Designing a minibinder against the exposed tryptophan of an ERCC4 domain

The most distinctive feature of this site is a tryptophan on a surface loop, a broad aromatic face beside a helix that ends in alanine and a second tryptophan. It belongs to the ERCC4 domain-containing protein from Dethiobacter sp.; ERCC4 domains are best known from the XPF family of DNA-repair nucleases.

Target sequence: MRYHYSEKEIKTLAACLTILHDTREQENGHILSWLDKSGIPHKQRSLQTGDYSIMLPACPELGLPRDIYLAAAVERKSGVDELVETMKDRTRFENELIRGQQLEFFVVLVEDADGYGKIVRGEYRSKYEPKALQASLAALSLRYSCPVHFVPREHSARWMYSHLYWHALERLRRPPAAAWHWRNGSGCPDPTASEALKNVARNERG
Starting binder, 70 residues: MSPVERFYERLKRERLSAAEVRAFQRSVSLEELRLAHFIFLQYFQYELDKDDPLVEEYFRVLAEIGERVR

The predicted pose of the binder on its target:
């Protein structure tokens, strides 16, 4: 049996969507400032993969007995120089990309709109050969299904919020997995959670 | 509570090894394995300490589950 939320319920839940930023993320004041000015809830949380993610706080009234962490993340690179240094530490980066494959949405976001142009022209500090770098980026992106996007630094927060938010909204508009509604306990089902599941199932009729 | 949800609670409480998680995945249906993938991701990605020594092995098992459910 699948769960369906009304448009009113989706609006209620969507208003509570919360951006997560990794506890080790640094030099991100422009992102946090944009979130604050936009009235978007955010908090720190340790993320094994990516620098930013999104969560849906518990809402028992709507059948969500626990926080739900959406399977979506963004890995931020502050510019081409950081991206190139990441590419030089191939094993560590590949481990992160492998972990990212377990997410439904995972991208690398480079805060330089002309970043690919700089890669083509070799306009970065490292001696990493430009054609080799281009080939490695394409190979890793295809192998691990992880796009690399180049956006202006002043728009990176807007870009990542838009994609994380709409990923979450798509999950709210499509029946969530039954796991969204389970209750953590001593092995006995919580009667409240059981009643919420029955109510959601009734909303699927018609 | 489903077998996956019971195993998940045990996994957290006892800090089961990646080998134990790998063994469990072979004992459940494909539909239960999709549930396991989502539930284990909640724990591995968002609830473990950053420096947890089991992270890489846990994600290797999660990737094996992911391949089976794709």
């Amino acid at each position: 049996m699948r769960y369906h939320y009304s448009e009113k319920e989706i609006k209620t839940l969507a208003a509570c969507l919360t951006i997560l930023h990794d506890t080790r993320e640094q030099e991100n004041g422009h992102i946090l400032s944009w979130l604050d000015k936009s009235g978007i809830p955010h908090k720190q949380r340790s993320l094994q993969t990516g620098d930013y993610s999104i969560m849906l706080p518990a809402c028992p009234e709507l059948g969500l007995p626990r926080d739900i962490y959406l399977a979506a993340a963004v890995e931020r690179k502050s510019g081409v120089d950081e991206l190139v240094e990441t590419m030089k530490d191939r094993t560590r980066f590949e481990n992160e990309l492998i972990r990212g494959q377990q997410l439904e949405f995972f991208v690398v976001l480079v805060e330089d709109a002309d970043g690919y142009g700089k890669i083509v022209r070799g306009e970065y500090r490292s001696k990493y050969e430009p054609k080799a770098l281009q080939a490695s980026l394409a190979a890793l992106s295809l192998r691990y299904s992880c796009p690399v996007h180049f956006v202006p630094r002043e728009h990176s927060a807007r870009w990542m919020y838009s994609h994380l938010y709409w990923h979450a909204l798509e999950r709210l508009r499509r029946p969530p997995a039954a796991a969204w509604h389970w209750r953590n306990g001593s092995g006995c089902p919580d009667p409240t959670a059981s009643e919420a599941l029955k109510n959601v199932a009734r909303n699927e009729r018609g | 509570m489903s077998p996956v949800e019971r195993f998940y609670e045990r996994l957290k409480r006892e800090r089961l090894s990646a080998a134990e998680v790998r063994a469990f995945q072979r004992s459940v249906s494909l539909e239960e394995l999709r549930l396991a993938h989502f539930i284990f991701l909640q724990y591995f990605q968002y609830e473990l300490d950053k420096d947890d020594p089991l992270v890489e092995e846990y994600f290797r098992v999660l990737a094996e589950i992911g391949e089976r459910v794709r």

The tryptophan is target Trp182. In the starting design, binder Glu5 and Tyr8 (helix 1) and Ile39 (helix 3) lay against it. Further along helix 3, Leu41 met target Ala71 and Leu103, Gln42 and Gln45 hydrogen-bonded to target loop backbone, and Tyr46 reached into a pocket lined by target Leu20, Leu47 and Tyr69. The loop after it placed Lys50 and Asp51 beside target Asp22 and Arg24, and helix 4 covered target Gln48, Arg99 and Gln102. Both the structures and the effects on binding described here were computed, and no experiment has tested them. Each mutation was made on the baseline, the best design up to that point, and was kept only if predicted affinity rose.

The first mutant carried proline in place of Ala63, on helix 4. Its predicted affinity fell sharply, and the baseline stood. Ala63 had only grazed target Gln102; with proline, the model found no reliable placement for the residue. Proline lacks the backbone hydrogen that helices use, which may have disturbed this one.

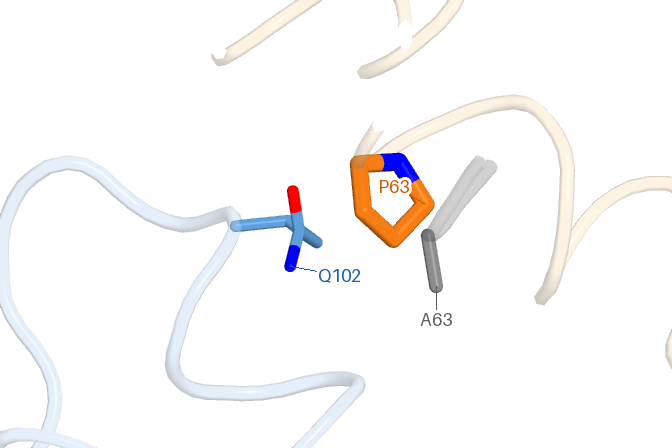
Proline in place of Ala63, near target Gln102, with the old side chain gray, the new one orange and the target blue. Here and below, any dashes link polar atoms that lie close in one sampled model; the text counts only contacts that most of the models share.

Next came proline in place of Glu56, close to the start of helix 4. Computed binding went up, and the mutation joined the baseline. Glu56 had formed a salt bridge with target Arg99; Pro56 had no steady contact of its own. Elsewhere, binder Phe38 now reached Trp182, and the Lys50 backbone hydrogen-bonded to target Ser46. Proline is usually easier to accommodate near the start of a helix, which may be why it was tolerated here, but the contacts do not fully explain the gain.

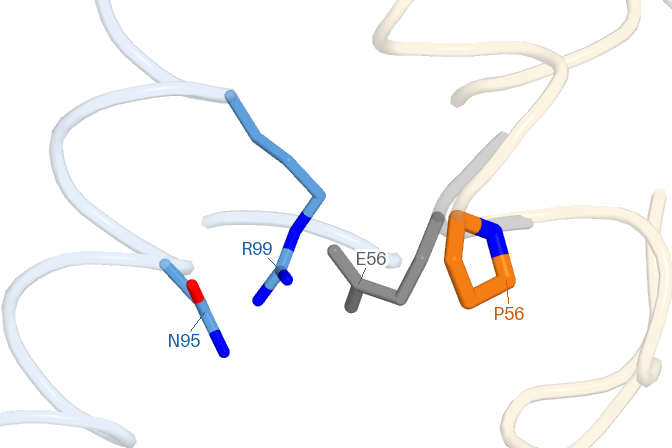
Proline in place of Glu56, with target Asn95 and Arg99.

Threonine in place of Ala63 was expected to hurt binding badly, so alanine stayed. The new side chain did make a hydrogen bond to target Gln102, where alanine had made only slight contact, but Phe38 lost its contact with Trp182. Perhaps the bulkier residue fitted poorly in a tight space.

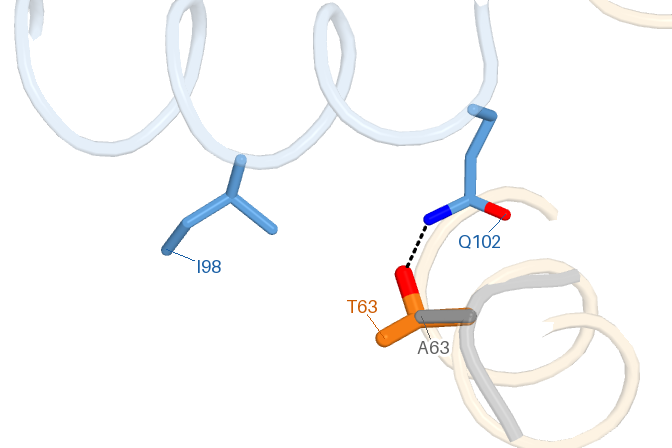
Threonine in place of Ala63, with target Ile98 and Gln102.

On helix 3, isoleucine in place of Leu35 was predicted to bind more weakly than the baseline, and was dropped. Leu35 had rested on target Ala179; Ile35 touched the neighboring Ala178 instead. Tyr8 gained contact with Trp182 while Phe38 lost it. The two side chains are equally greasy, so the difference probably lay in shape.

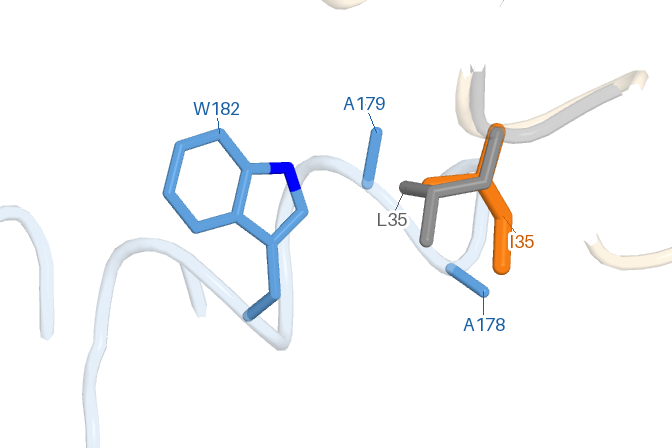
Isoleucine in place of Leu35, with target Ala178, Ala179 and Trp182.

Serine in place of Val55, at the start of helix 4, was computed to be strongly unfavorable, and valine remained. Val55 had covered target Gln48, which the smaller, polar serine scarcely met. The whole binder also shifted, and Phe38 lost Trp182 while Leu41 lost Ala71. The loss of greasy surface is a likely contributor, though the shift blurs the cause.

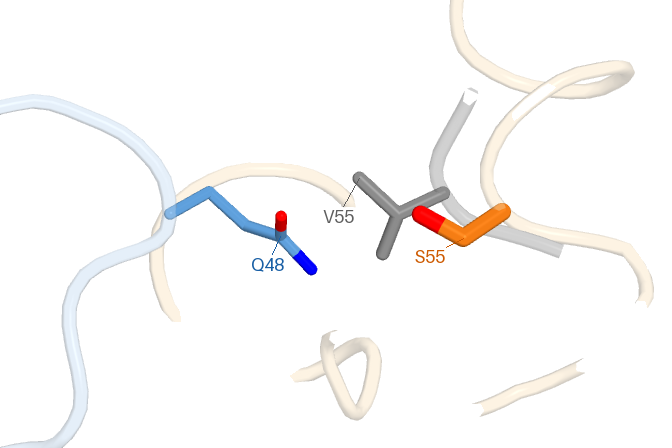
Serine in place of Val55, beside target Gln48.

With proline in place of Gln42, in helix 3, predicted affinity fell, and the baseline was unchanged. Gln42 had lain against target Tyr69 and hydrogen-bonded to its backbone; Pro42 held no steady contact. The binder shifted, and a new salt bridge between binder Glu47 and target Arg45 did not make up the difference. Proline's side chain cannot form the hydrogen bond that glutamine made, which probably mattered.

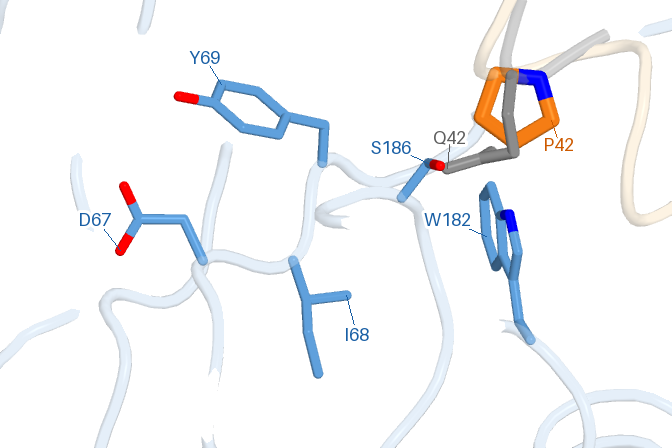
Proline in place of Gln42, with target Asp67, Ile68, Tyr69, Trp182 and Ser186.

Leucine in place of Gln45, near the end of helix 3, sent computed binding far down, so glutamine was retained. Gln45 had paired backbone to backbone with target Gln48, while its side chain hydrogen-bonded to Thr49. The leucine mutant gave no dependable placement at this position. A greasy side chain cannot replace those polar bonds, a plausible reason for the drop.

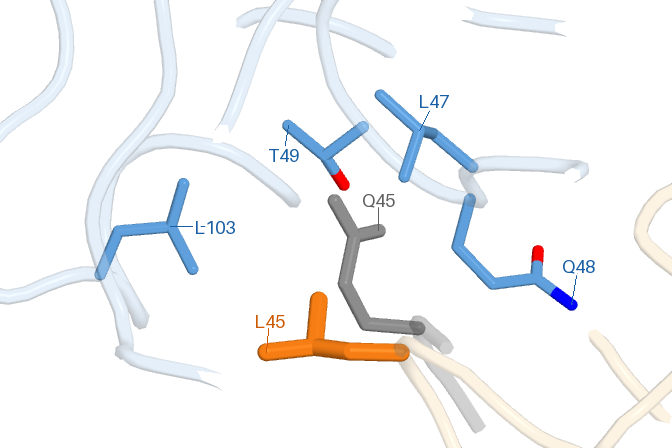
Leucine in place of Gln45, with target Leu47, Gln48, Thr49 and Leu103.

In the loop that follows, phenylalanine in place of Leu48 was predicted to bind much more weakly, and was not kept. The backbone of Leu48 had hydrogen-bonded to target Gln48; for Phe48 the model offered no position to trust. The larger ring may not have fitted.

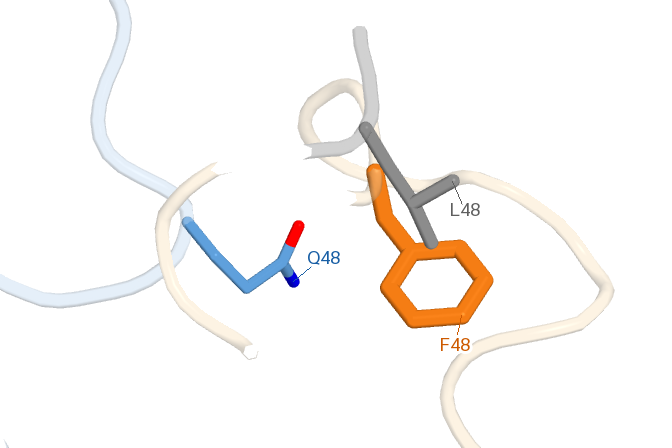
Phenylalanine in place of Leu48, beside target Gln48.

Serine in place of Leu48 was likewise expected to hurt, and by a wide margin; leucine stayed. The backbone bond to target Gln48 survived, and serine added another hydrogen bond to the same residue. Yet the binder shifted, costing Glu5 and Phe38 their contacts with Trp182 and Lys50 its bond to Ser46. The local contacts alone do not account for the result.

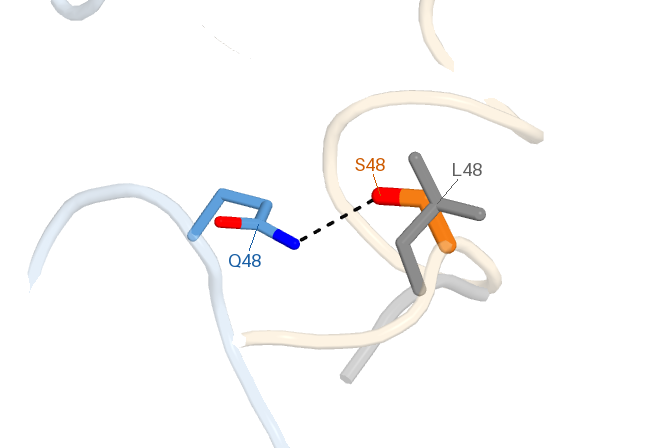
Serine in place of Leu48, beside target Gln48.

Back on helix 1, isoleucine in place of Glu5 was computed to be favorable, and it was carried forward into a new baseline. Both residues lay against Trp182, but isoleucine set an uncharged, greasy side chain against the aromatic face, probably a better match than a carboxylate. Tyr8 also touched Trp182 again. Phe38 moved from Ala179 and Trp182 to target Ile68, and Gln45 lost its bond to the Thr49 side chain while keeping the one to its backbone.

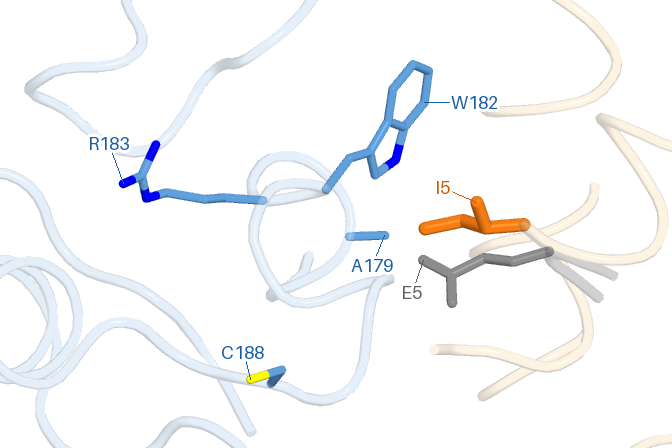
Isoleucine in place of Glu5, with target Ala179, Trp182, Arg183 and Cys188.

Aspartate in place of Ala63 brought a steep fall in predicted affinity, leaving alanine in place. Like threonine, Asp63 hydrogen-bonded to target Gln102, and Phe59 gained contact with that residue too. Phe38 exchanged Ile68 for Ala179. The added size and charge may have cost more than the bond returned.

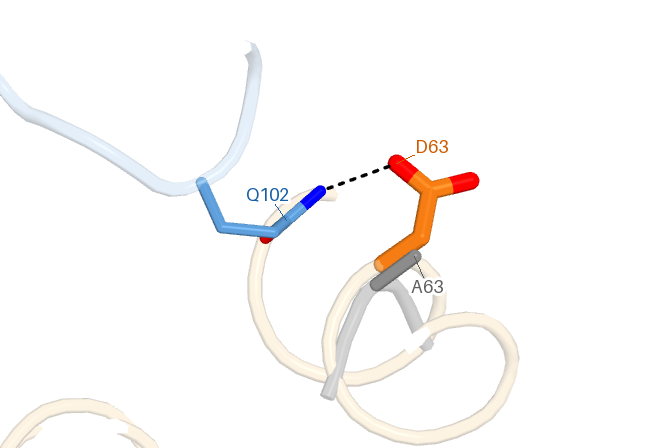
Aspartate in place of Ala63, beside target Gln102.

Glutamate in place of Gln45 was predicted to bind far more weakly, and was rejected. Glu45 still hydrogen-bonded to the backbone of target Gln48 and Thr49, and to the Thr49 side chain, but the backbone-to-backbone pairing was gone. Leu41 lost Ala71, and Tyr46 lost Leu20. The two side chains are close in size, so the new negative charge is a reasonable suspect.

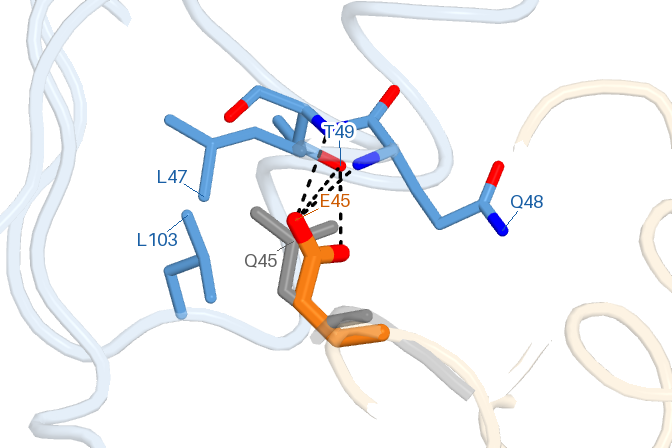
Glutamate in place of Gln45, with target Leu47, Gln48, Thr49 and Leu103.

For lysine in place of Leu62, on helix 4, computed binding dropped heavily, and leucine was kept. Leu62 had covered target Gln102, whereas Lys62 had no reliable modeled position. Replacing a greasy contact with a charged chain probably weakened the packing.

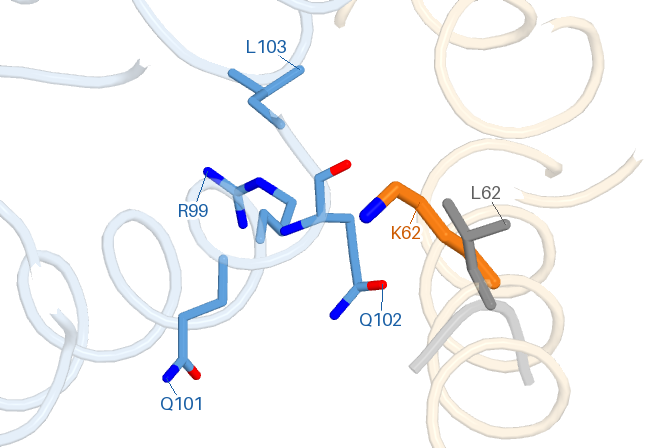
Lysine in place of Leu62, laid onto the earlier design's pose, with target Arg99, Gln101, Gln102 and Leu103.

Glutamate in place of Phe59, also on helix 4, was computed to be highly unfavorable, so the baseline held. Phe59 had spread over target Gln48 and Arg99. Glu59 formed a salt bridge with Arg99 but gave up Gln48, and Tyr46 lost Leu20. The new charge pairing evidently did not repay the lost aromatic surface, as far as the model can tell.

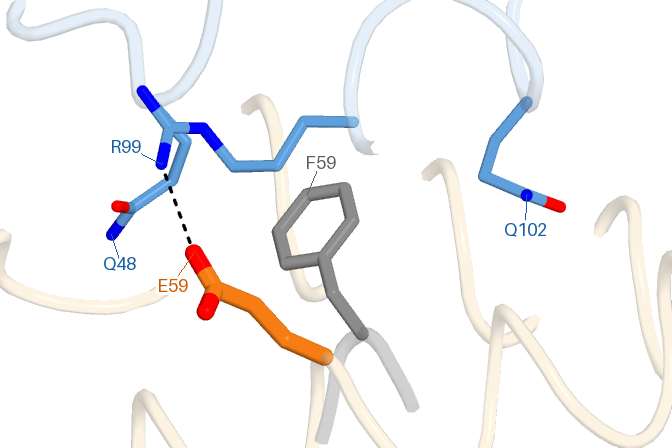
Glutamate in place of Phe59, with target Gln48, Arg99 and Gln102.

Serine in place of Gln45 was expected to hurt severely, and glutamine remained. The short side chain only skimmed target Gln48, and the bonds to Gln48 and Thr49 disappeared. The binder shifted, Leu41 lost Ala71, and Gln42 lost its packing against Tyr69. Serine was probably too short to reach what glutamine had held.

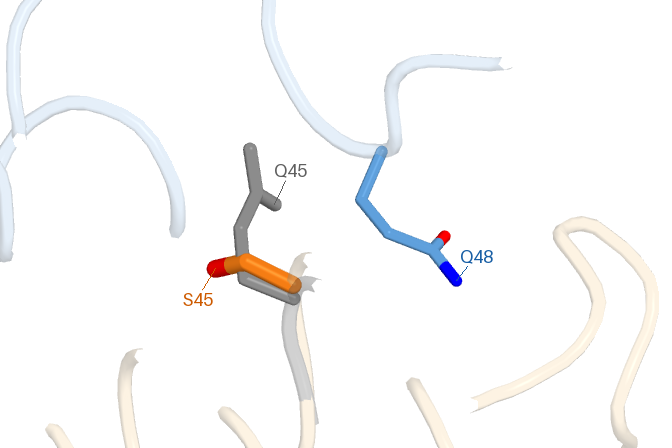
Serine in place of Gln45, with the old binder laid onto the new pose, beside target Gln48.

Threonine in place of Lys50, in the loop after helix 3, lowered predicted affinity greatly, and lysine was retained. Lys50 had formed a salt bridge with target Asp22 and hydrogen bonds to Ser46 and the Leu47 backbone. Thr50 kept only its contact with Arg24. Without a positive charge it could not pair with Asp22, a likely part of the loss.

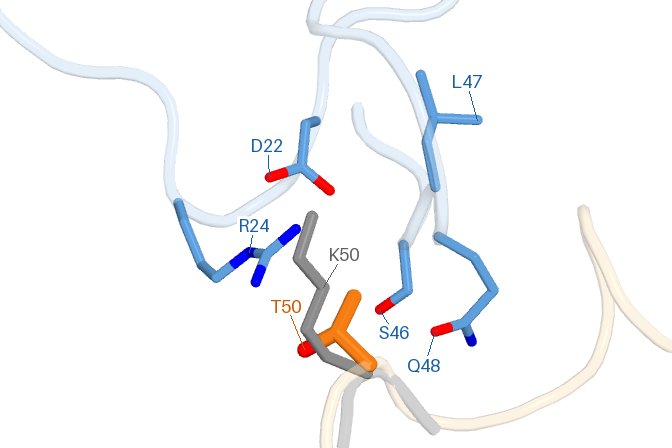
Threonine in place of Lys50, with target Asp22, Arg24, Ser46, Leu47 and Gln48.

The best design overall therefore carried two mutations, proline in place of Glu56 and isoleucine in place of Glu5, and was predicted to bind far more tightly than the starting design.

Final binder: MSPVIRFYERLKRERLSAAEVRAFQRSVSLEELRLAHFIFLQYFQYELDKDDPLVPEYFRVLAEIGERVR

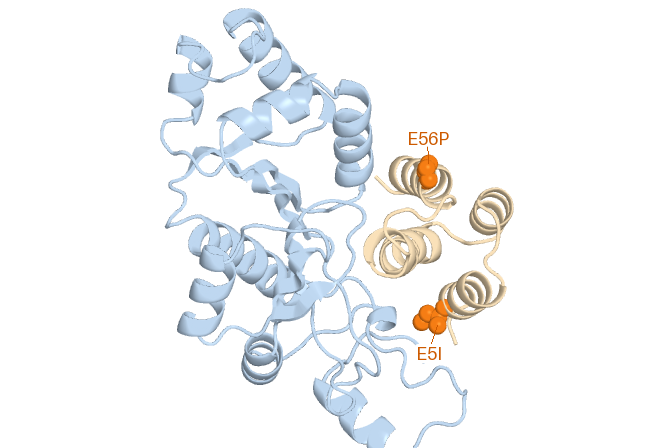
The whole final complex, target pale blue and binder pale orange, with the side chains that differ from the start as orange spheres.

What this target wants, as the predictions have it, is a greasy cover at one end and precise polar contacts at the other. Around Trp182, they favored isoleucine over glutamate at position 5, alongside Tyr8 and Ile39, which were never varied. Leucine was preferred to isoleucine at position 35. At the target's 45 to 49 stretch and Tyr69, they favored glutamine at positions 42 and 45: proline failed at the first, and leucine, glutamate and serine all failed at the second, so neither greasiness, charge nor a shorter polar chain sufficed. Lys50 suited Asp22, and Tyr46 filled its pocket untested. Leu48 outdid both phenylalanine and serine, for reasons that remain unclear.

Helix 4 favored valine at 55, phenylalanine at 59 and leucine at 62 over the polar or charged residues tried there. Position 63 favored small alanine; proline, threonine and aspartate all fell far short, two of them despite a new hydrogen bond to Gln102. Proline was favored at 56 but not at 42 or 63, so its place in the helix seems to matter. The main things to avoid are trading greasy cover for a single polar bond, and assuming that a salt bridge with Arg99 will pay: the predictions improved when Glu56 gave one up, and worsened when Glu59 gained one at phenylalanine's expense.